The binder covers a largely helical surface of the damage-inducible protein DinB from Actinomycetota. The target's helices present a cluster of histidines among acidic and aromatic side chains, and the adjoining loops add several glutamates, a tryptophan and a tyrosine.

Target sequence: MSIGMERLLRHMAWANQNTIEHIKSLPEEALKSFATNSEWFVAEILHHIVDSADAYVFRITGEHPNLPGESITEIEKIADLDSLAQQSAVIDAALLDSVKLDDEQLEFTNYSGNLVRRWRSTILSQAIHHATEHRAQISAAIEARGFSPLNLDDLDLWSYETEQG

Starting binder, a 68-residue helical minibinder: VNVGNLPARPSLEEFRDAVRFLAAHLGEDYGLRLMSLLKRYEKAVAAGDKEKQREVAERVRRVYRRHF

A model of the two together, with the target as the first chain:
């Protein structure tokens, strides 16, 4: 038996939900905390994590998941995070479902307009790393504005495995 | 299109061209972020929301200035 990606994708989904839940617990002004480069604030980064994962599902399956609620163009209020969390859960479950498939190269047109071929495992790995990188970015941004940061150690794989145990 | 000199409230065509230019030069993660800005701009235009249009267009100009 070989080591698969299932635990990584389950952890990603769990960490995404915990990240959203943490931001929901902060004052609404925390949504406007901005990253070190100042071109993106936390609400936009949270939306981007979920929107990107939805794009990865499309690249893998050729379809977007059927999402609950209305299309989310941006996060403006804490209440919008409830819908974001519900949509994120559906999207992350779709990514997880794709680990059942044999690895193969998939074709899609990238944002530069080029037709590219990528392994399914590459797309899934990108989803995991992308969410992880932006989670750290969010933590730094809210802390820089005086809000309680994410405890990234509480959201790592060691903590996930303990919680499942 | 000249992204650095994009009007305060560009036409949809001007905005799409700016997003296409930036996405072609900045890579995939930026492409995803820029598509989100395009959707926000399209919604703002459909709603007649001039303030949102200016805000989103300024964000695109800032992306350009940071990287070019």
């Amino acid at each position: 038996m070989s080591i698969g990606m299932e635990r990584l994708l389950r952890h990603m989904a769990w960490a995404n939900q915990n990240t959203i839940e943490h931001i929901k617990s902060l004052p609404e002004e925390a949504l406007k905390s901005f990253a070190t480069n100042s071109e993106w604030f936390v609400a936009e980064i949270l939306h981007h994590i979920v929107d990107s994962a939805d794009a990865y599902v499309f690249r893998i399956t050729g379809e977007h998941p059927n999402l609950p609620g209305e299309s989310i163009t941006e996060i403006e209020k804490i209440a919008d995070l409830d819908s974001l969390a519900q949509q994120s859960a559906v999207i992350d479950a779709a990514l997880l479902d794709s680990v059942k498939l044999d690895d193969e190269q998939l074709e899609f047109t990238n944002y530069s307009g080029n037709l590219v071929r990528r392994w399914r495992s590459t797309i899934l790995s990108q989803a995991i790393h992308h969410a992880t990188e932006h989670r750290a970015q969010i933590s730094a941004a809210i802390e820089a504005r005086g809000f309680s940061p994410l405890n990234l150690d509480d959201l790592d794989l060691w903590s996930y495995e303990t919680e499942q145990g | 299109v000249n992204v650095g000199n994009l009007p305060a409230r560009p036409s949809l065509e001007e905005f799409r061209d700016a997003v296409r230019f930036l996405a072609a030069h900045l890579g995939e993660d930026y492409g995803l972020r820029l598509m989100s800005l395009l959707k926000r701009y399209e919604k703002a235009v459909a709603a007649g929301d001039k303030e949102k249009q200016r805000e989103v267009a300024e964000r695109v100009r800032r992306v350009y200035r940071r990287h070019f």

All structures and outcomes are computed, with each effect judged from a predicted interface and none measured in the laboratory. Each candidate is made from, and compared with, the best design so far, called the parent sequence.

## Candidate 1: D29T

The D29T mutant is classified as affinity-reducing in the prediction. In the parent sequence, D29 on binder helix 2 forms hydrogen bonds with target H48 and H130, whereas T29 holds no steady contact. Threonine probably lacks the reach and the carboxylate needed to engage these histidines. The starting design remains the parent.

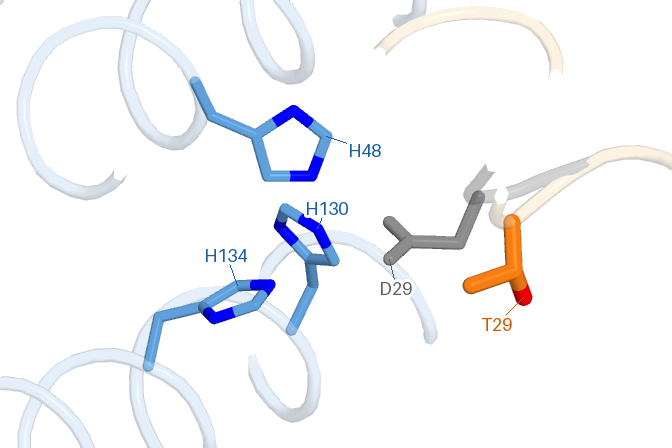
D29T beside target H48, H130 and H134, with the old side chain in gray, the new one in orange and target residues in blue. The close-ups each come from a single predicted structure, whose polar contacts are dashed; the discussion ignores those that don't recur across predictions.

## Candidate 2: R59Q

Assuming the binder acquires R59Q, the complex is predicted to be less stable. Binder R59, on helix 3, forms a salt bridge with target E44, rests against target E39 and hydrogen-bonds to its backbone. Glutamine manages only a hydrogen bond to E44, which suggests that this acidic patch prefers a long, positive side chain. The replacement is dropped.

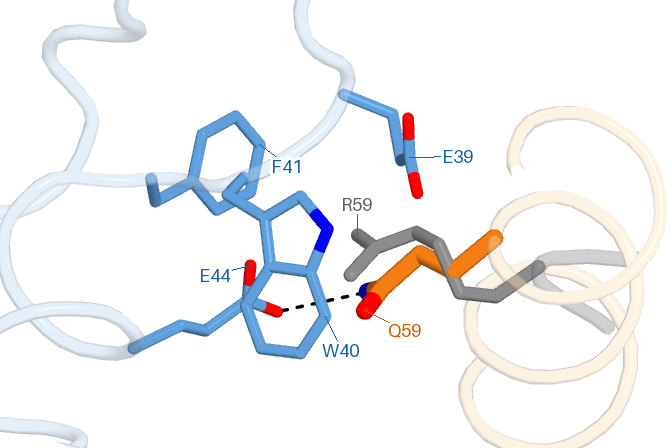
Binder R59Q with target E39, W40, F41 and E44.

## Candidate 3: G31F/R40W

Introduced into the parent sequence, G31F/R40W produces a large loss in predicted binding. Both positions lie on helix 2. Binder W40 still touches target E44 and E74 and hydrogen-bonds to the latter, but the arginine's salt bridges to them are gone. Binder F31 presses on target Y111, which glycine only grazed, while binder A23 and E28 lose contacts around that tyrosine. Either replacement could be responsible, and neither is kept.

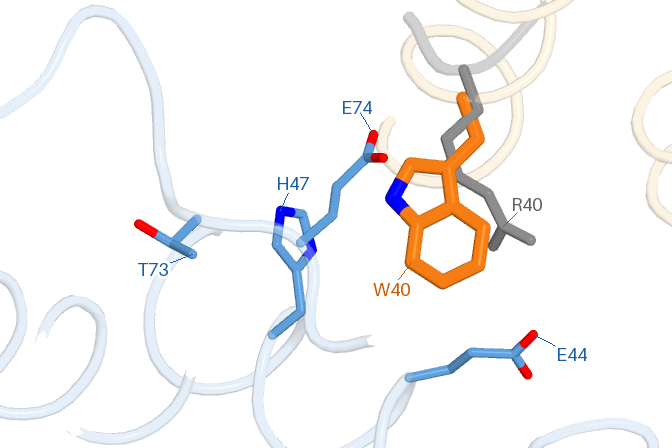
R40W with target E44, H47, T73 and E74.

## Candidate 4: A24S/D29E

With A24S/D29E, the predicted affinity of the binder rises. Binder E29 keeps the aspartate's hydrogen bonds to target H48 and H130, adds one to H134 and packs against H48. The extra methylene apparently carries the same charge further into the histidine cluster. Position 24, on helix 1, only skims target Y111 and S112 as either alanine or serine. Elsewhere, target E39 gains a salt bridge with binder R62 and loses its bonds to binder Y30 and R66.

The contacts point to D29E, although its effect is not isolated. Both replacements are carried into the new parent sequence.

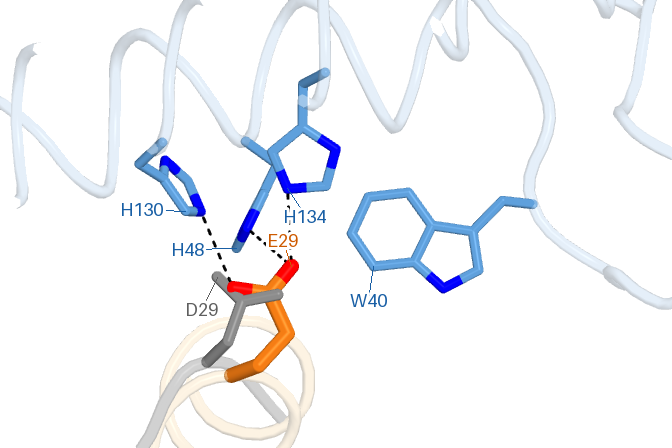
D29E with target W40, H48, H130 and H134.

## Candidate 5: L32Y/R59E

For binding to the target, L32Y/R59E is predicted to be strongly detrimental. Binder L32, on helix 2, lies against target H48, S52 and Y111; the larger tyrosine keeps Y111 but exchanges the others for A55 and Y56. At binder position 59, the salt bridge to target E44 gives way to a close approach of negative charges. Binder E28 also switches its salt bridge from target R59 to R118. Repulsion and altered packing may both contribute, and the pair is discarded.

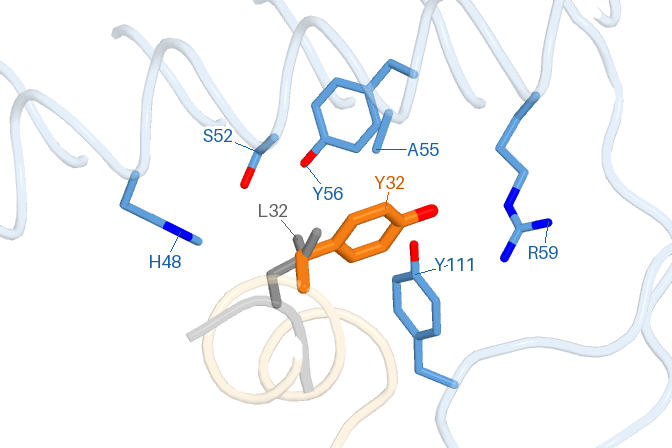
L32Y with target H48, S52, A55, Y56, R59 and Y111.

## Candidate 6: E28Q

If E28Q is introduced into the binder, binding is expected to weaken sharply. E28, on helix 2, forms a salt bridge with target R59, packs against target N110 and Y111, and hydrogen-bonds to the Y111 backbone. Glutamine preserves all but the salt bridge and adds a hydrogen bond to target S112. Because the side chains are nearly the same shape, the missing charge is the likely cause. The parent retains E28.

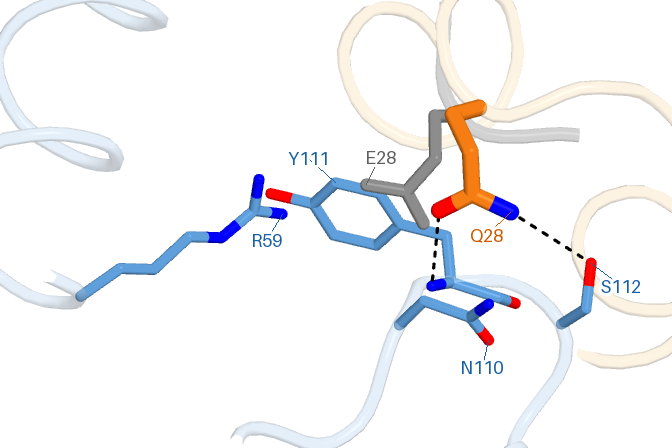
E28Q with target R59, N110, Y111 and S112.

## Candidate 7: R62N

The prediction classifies the R62N mutant as affinity-enhancing. On binder helix 3, asparagine stays against target E39 and substitutes a hydrogen bond for the arginine's salt bridge. New packing appears between binder L32 and target Y56, binder R59 and target E39, and binder R66 and target N37. The local exchange does not by itself explain the gain, but a shorter side chain may let its neighbours settle closer. R62N joins A24S/D29E in the parent sequence.

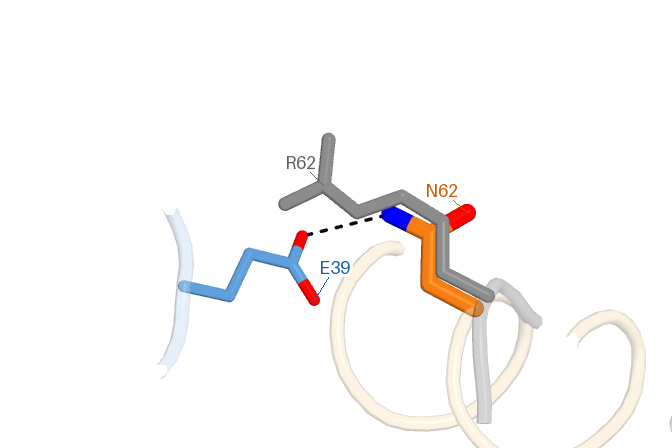
R62N with target E39.

## Candidate 8: R33A

Should the binder acquire R33A, the modelled complex becomes much less stable. Arginine and alanine both touch target W40 from helix 2, so the direct contacts leave the size of the loss unexplained. Further away, binder A23 parts from target Y111, binder L32 from target Y56, and binder K39 from its salt bridge with target D51. The long arginine may help seat the binder as a whole, and it stays in the parent.

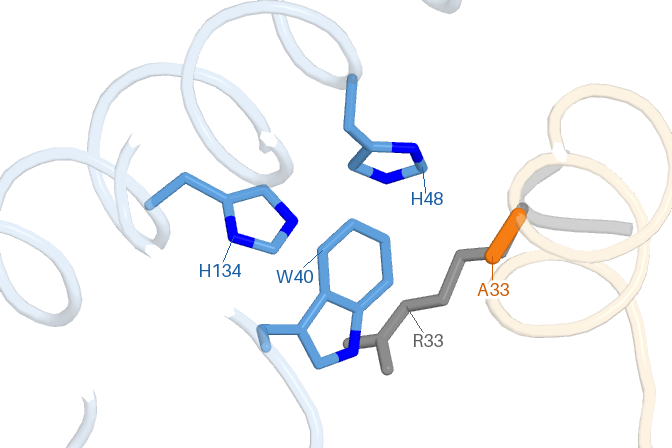
R33A with target W40, H48 and H134.

## Candidate 9: E28R/R40E

Placed in the parent sequence, E28R/R40E produces a steep loss in computed binding. The binder adopts a different pose, in which R28 lies against target L67 and makes a backbone hydrogen bond to target D54, leaving the glutamate's former partners behind. Binder E40 has no lasting contact where arginine paired with target E44 and E74. In the original pose each reversed charge would face a like charge, a plausible reason for the move. Neither is retained.

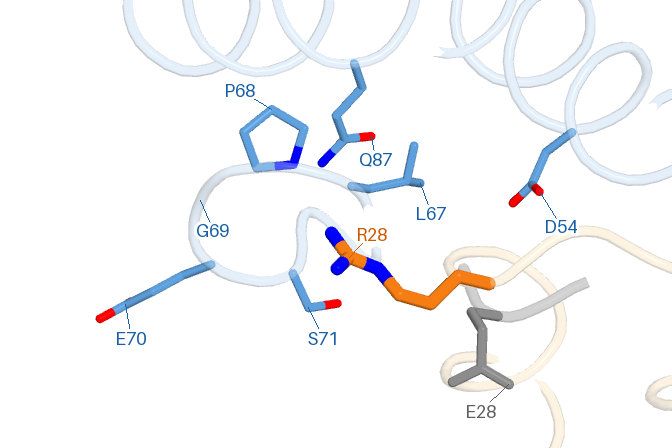
E28R, with the old binder laid onto the new pose, near target D54, L67, P68, E70 and Q87.

## Candidate 10: K52F

With K52F, predicted affinity falls a long way. K52, on binder helix 3, forms a salt bridge with target E74, a residue the phenylalanine scarcely reaches. An uncharged ring appears to be a poor substitute for lysine beside this acidic loop. The parent sequence is unchanged.

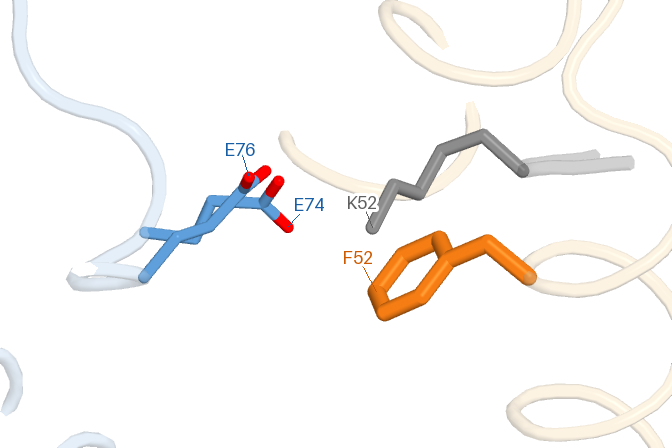
K52F with target E74 and E76.

## Candidate 11: L32K/R40Q

For modelled binding, L32K/R40Q is severely detrimental. In the parent, binder L32 nestles among target H48, S52, Y56 and Y111, while binder R40 pairs with target E44 and E74 and hydrogen-bonds to the T73 backbone. The candidate cannot be placed reliably on the target, so no new contacts can be described. Burying a lysine and removing salt bridges could each be costly. Both replacements are dropped.

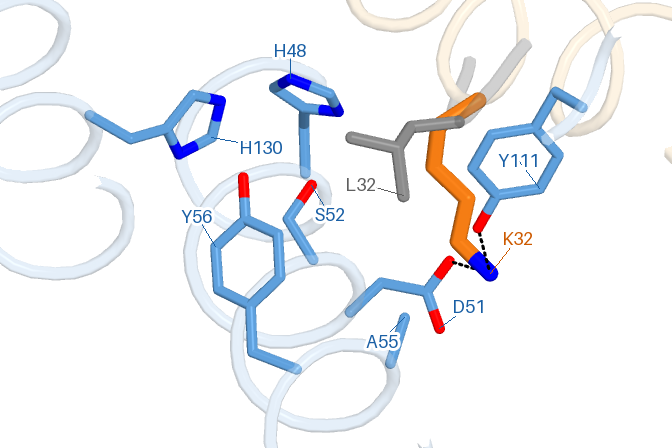
L32K with target H48, D51, S52, A55, Y56, Y111 and H130.

## Candidate 12: R66Y

If R66Y is introduced, binding is predicted to stay about the same. Near the end of binder helix 3, tyrosine leans on target N37 just as arginine does, suggesting that this contact needs no charge. With nothing gained, the parent keeps R66.

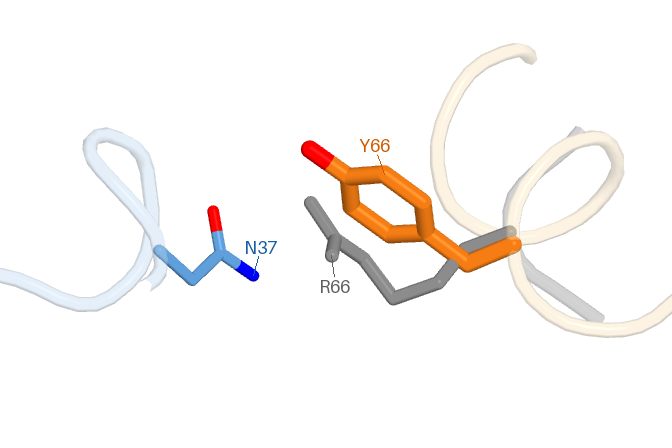
R66Y with target N37.

## Candidate 13: E28Q

The E28Q mutant, now made from the parent carrying R62N, is computed to be strongly affinity-reducing. Glutamine again keeps the contacts with target N110 and Y111 and forfeits the salt bridge to target R59. Binder A23, L32 and K39 also lose contacts. The same result in a second background strengthens the inference that position 28 needs its negative charge, and E28 stays.

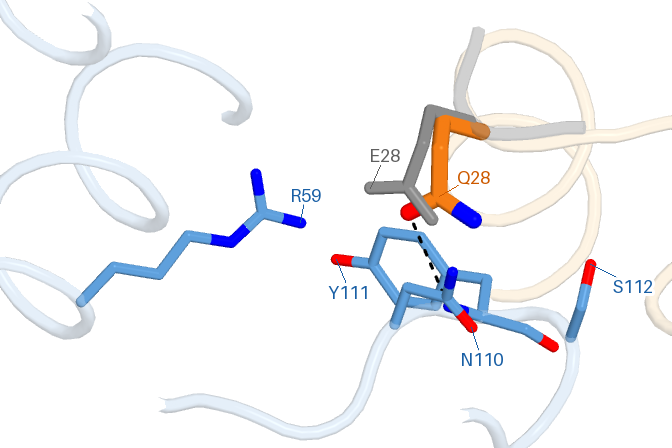
E28Q beside target R59, N110, Y111 and S112.

## Candidate 14: A23E

Assuming the binder acquires A23E, the complex is expected to be far less stable. The methyl group of A23, on helix 1, sits against target Y111, whereas glutamate only brushes Y111 and S112. Binder M35 also loses its hold on that tyrosine, and binder L32 and K39 separate from target Y56 and D51, respectively. A larger, charged side chain seems to fit poorly beside the ring, and it is not adopted.

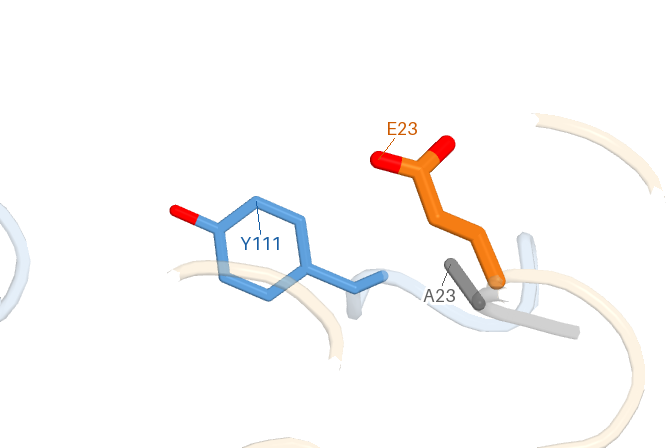
A23E with target Y111.

## Candidate 15: S36F

Introduced into the parent sequence, S36F produces a large predicted loss in binding. S36, on binder helix 2, hydrogen-bonds to target H47. Phenylalanine packs against H47 and E44 but cannot make that bond. Binder E29 loses its packing against target H48, and binder R59 and N62 lose contacts with target E39. The ring probably crowds a polar site better suited to serine, which is retained.

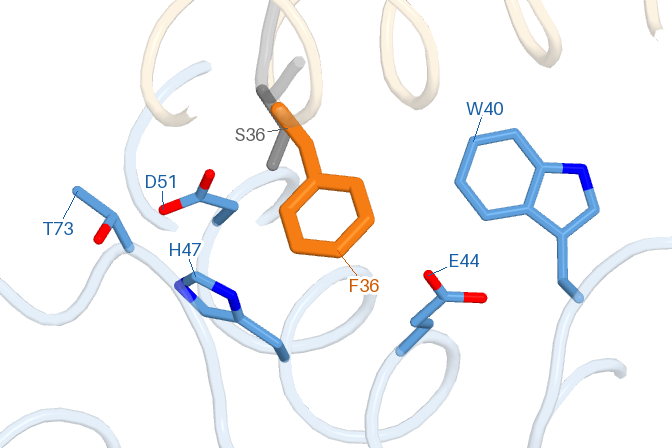
S36F with target W40, E44, H47, D51 and T73.

## Candidate 16: G31I/R59M

With G31I/R59M, computed affinity falls sharply. Binder M59 lies against target F41 and E44, without the salt bridges that arginine makes to E39 and E44. Binder I31 meets target Y111 more fully than glycine does, but binder A23 loses its own contact there. The result agrees with the earlier cost of neutralizing binder R59, although bulk at position 31 may add to it. The pair is not carried forward.

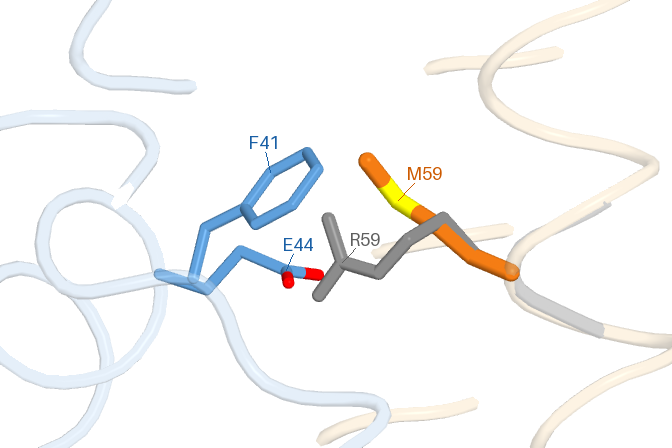
Binder R59M, with the old binder laid onto the new pose, beside target F41 and E44.

## Candidate 17: G31A/E55D

For binding to the target, G31A/E55D is predicted to be detrimental. E55, on binder helix 3, sits close to the like-charged target E74, and the shorter aspartate makes no persistent contact, which in principle should ease repulsion. Binder A31 gains packing against target Y111 while binder A23 loses it, as in the candidates containing F31 and I31. This pattern suggests there is little room at position 31, though no candidate changes it alone. The parent sequence stands.

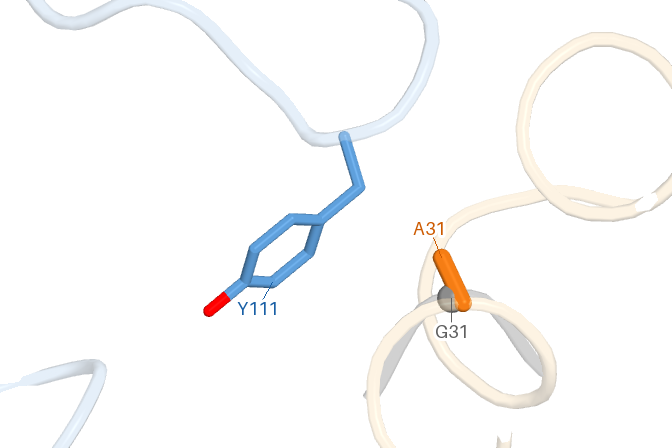
G31A with target Y111.

## Final design and preferences of the target

The best design carries A24S/D29E/R62N. It is predicted to bind far better than the starting sequence, and its interface is modelled with confidence.

Final sequence: VNVGNLPARPSLEEFRDAVRFLASHLGEEYGLRLMSLLKRYEKAVAAGDKEKQREVAERVRNVYRRHF

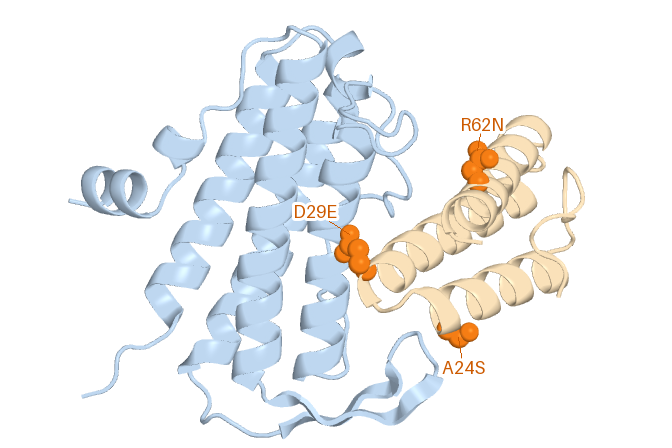
The whole final complex, with the target in pale blue, the binder in pale orange and the side chains that differ from the start as orange spheres.

The predictions favor a binder whose helix 2 matches the target's polar groups site by site. Position 28 needs a negative charge opposite target R59, and position 29 a carboxylate for target H48, H130 and H134, with glutamate reaching furthest. The acidic patch of target E39, E44 and E74 calls for positive side chains at binder positions 52 and 59, and probably at 40, which is changed only in pairs. Not every salt bridge is needed, since neutral asparagine is preferred to arginine at binder position 62.

Around these polar contacts, the predictions favor alanine at binder position 23 against target Y111, arginine at 33 against target W40, and serine at 36 beside target H47. Binder G31 and L32 also appear worth keeping, on the weaker evidence of paired replacements, while position 66 tolerates tyrosine. The changes to avoid are neutralizing or reversing the key charges and placing bulky or charged groups at the small positions, even where the new side chain adds contacts of its own.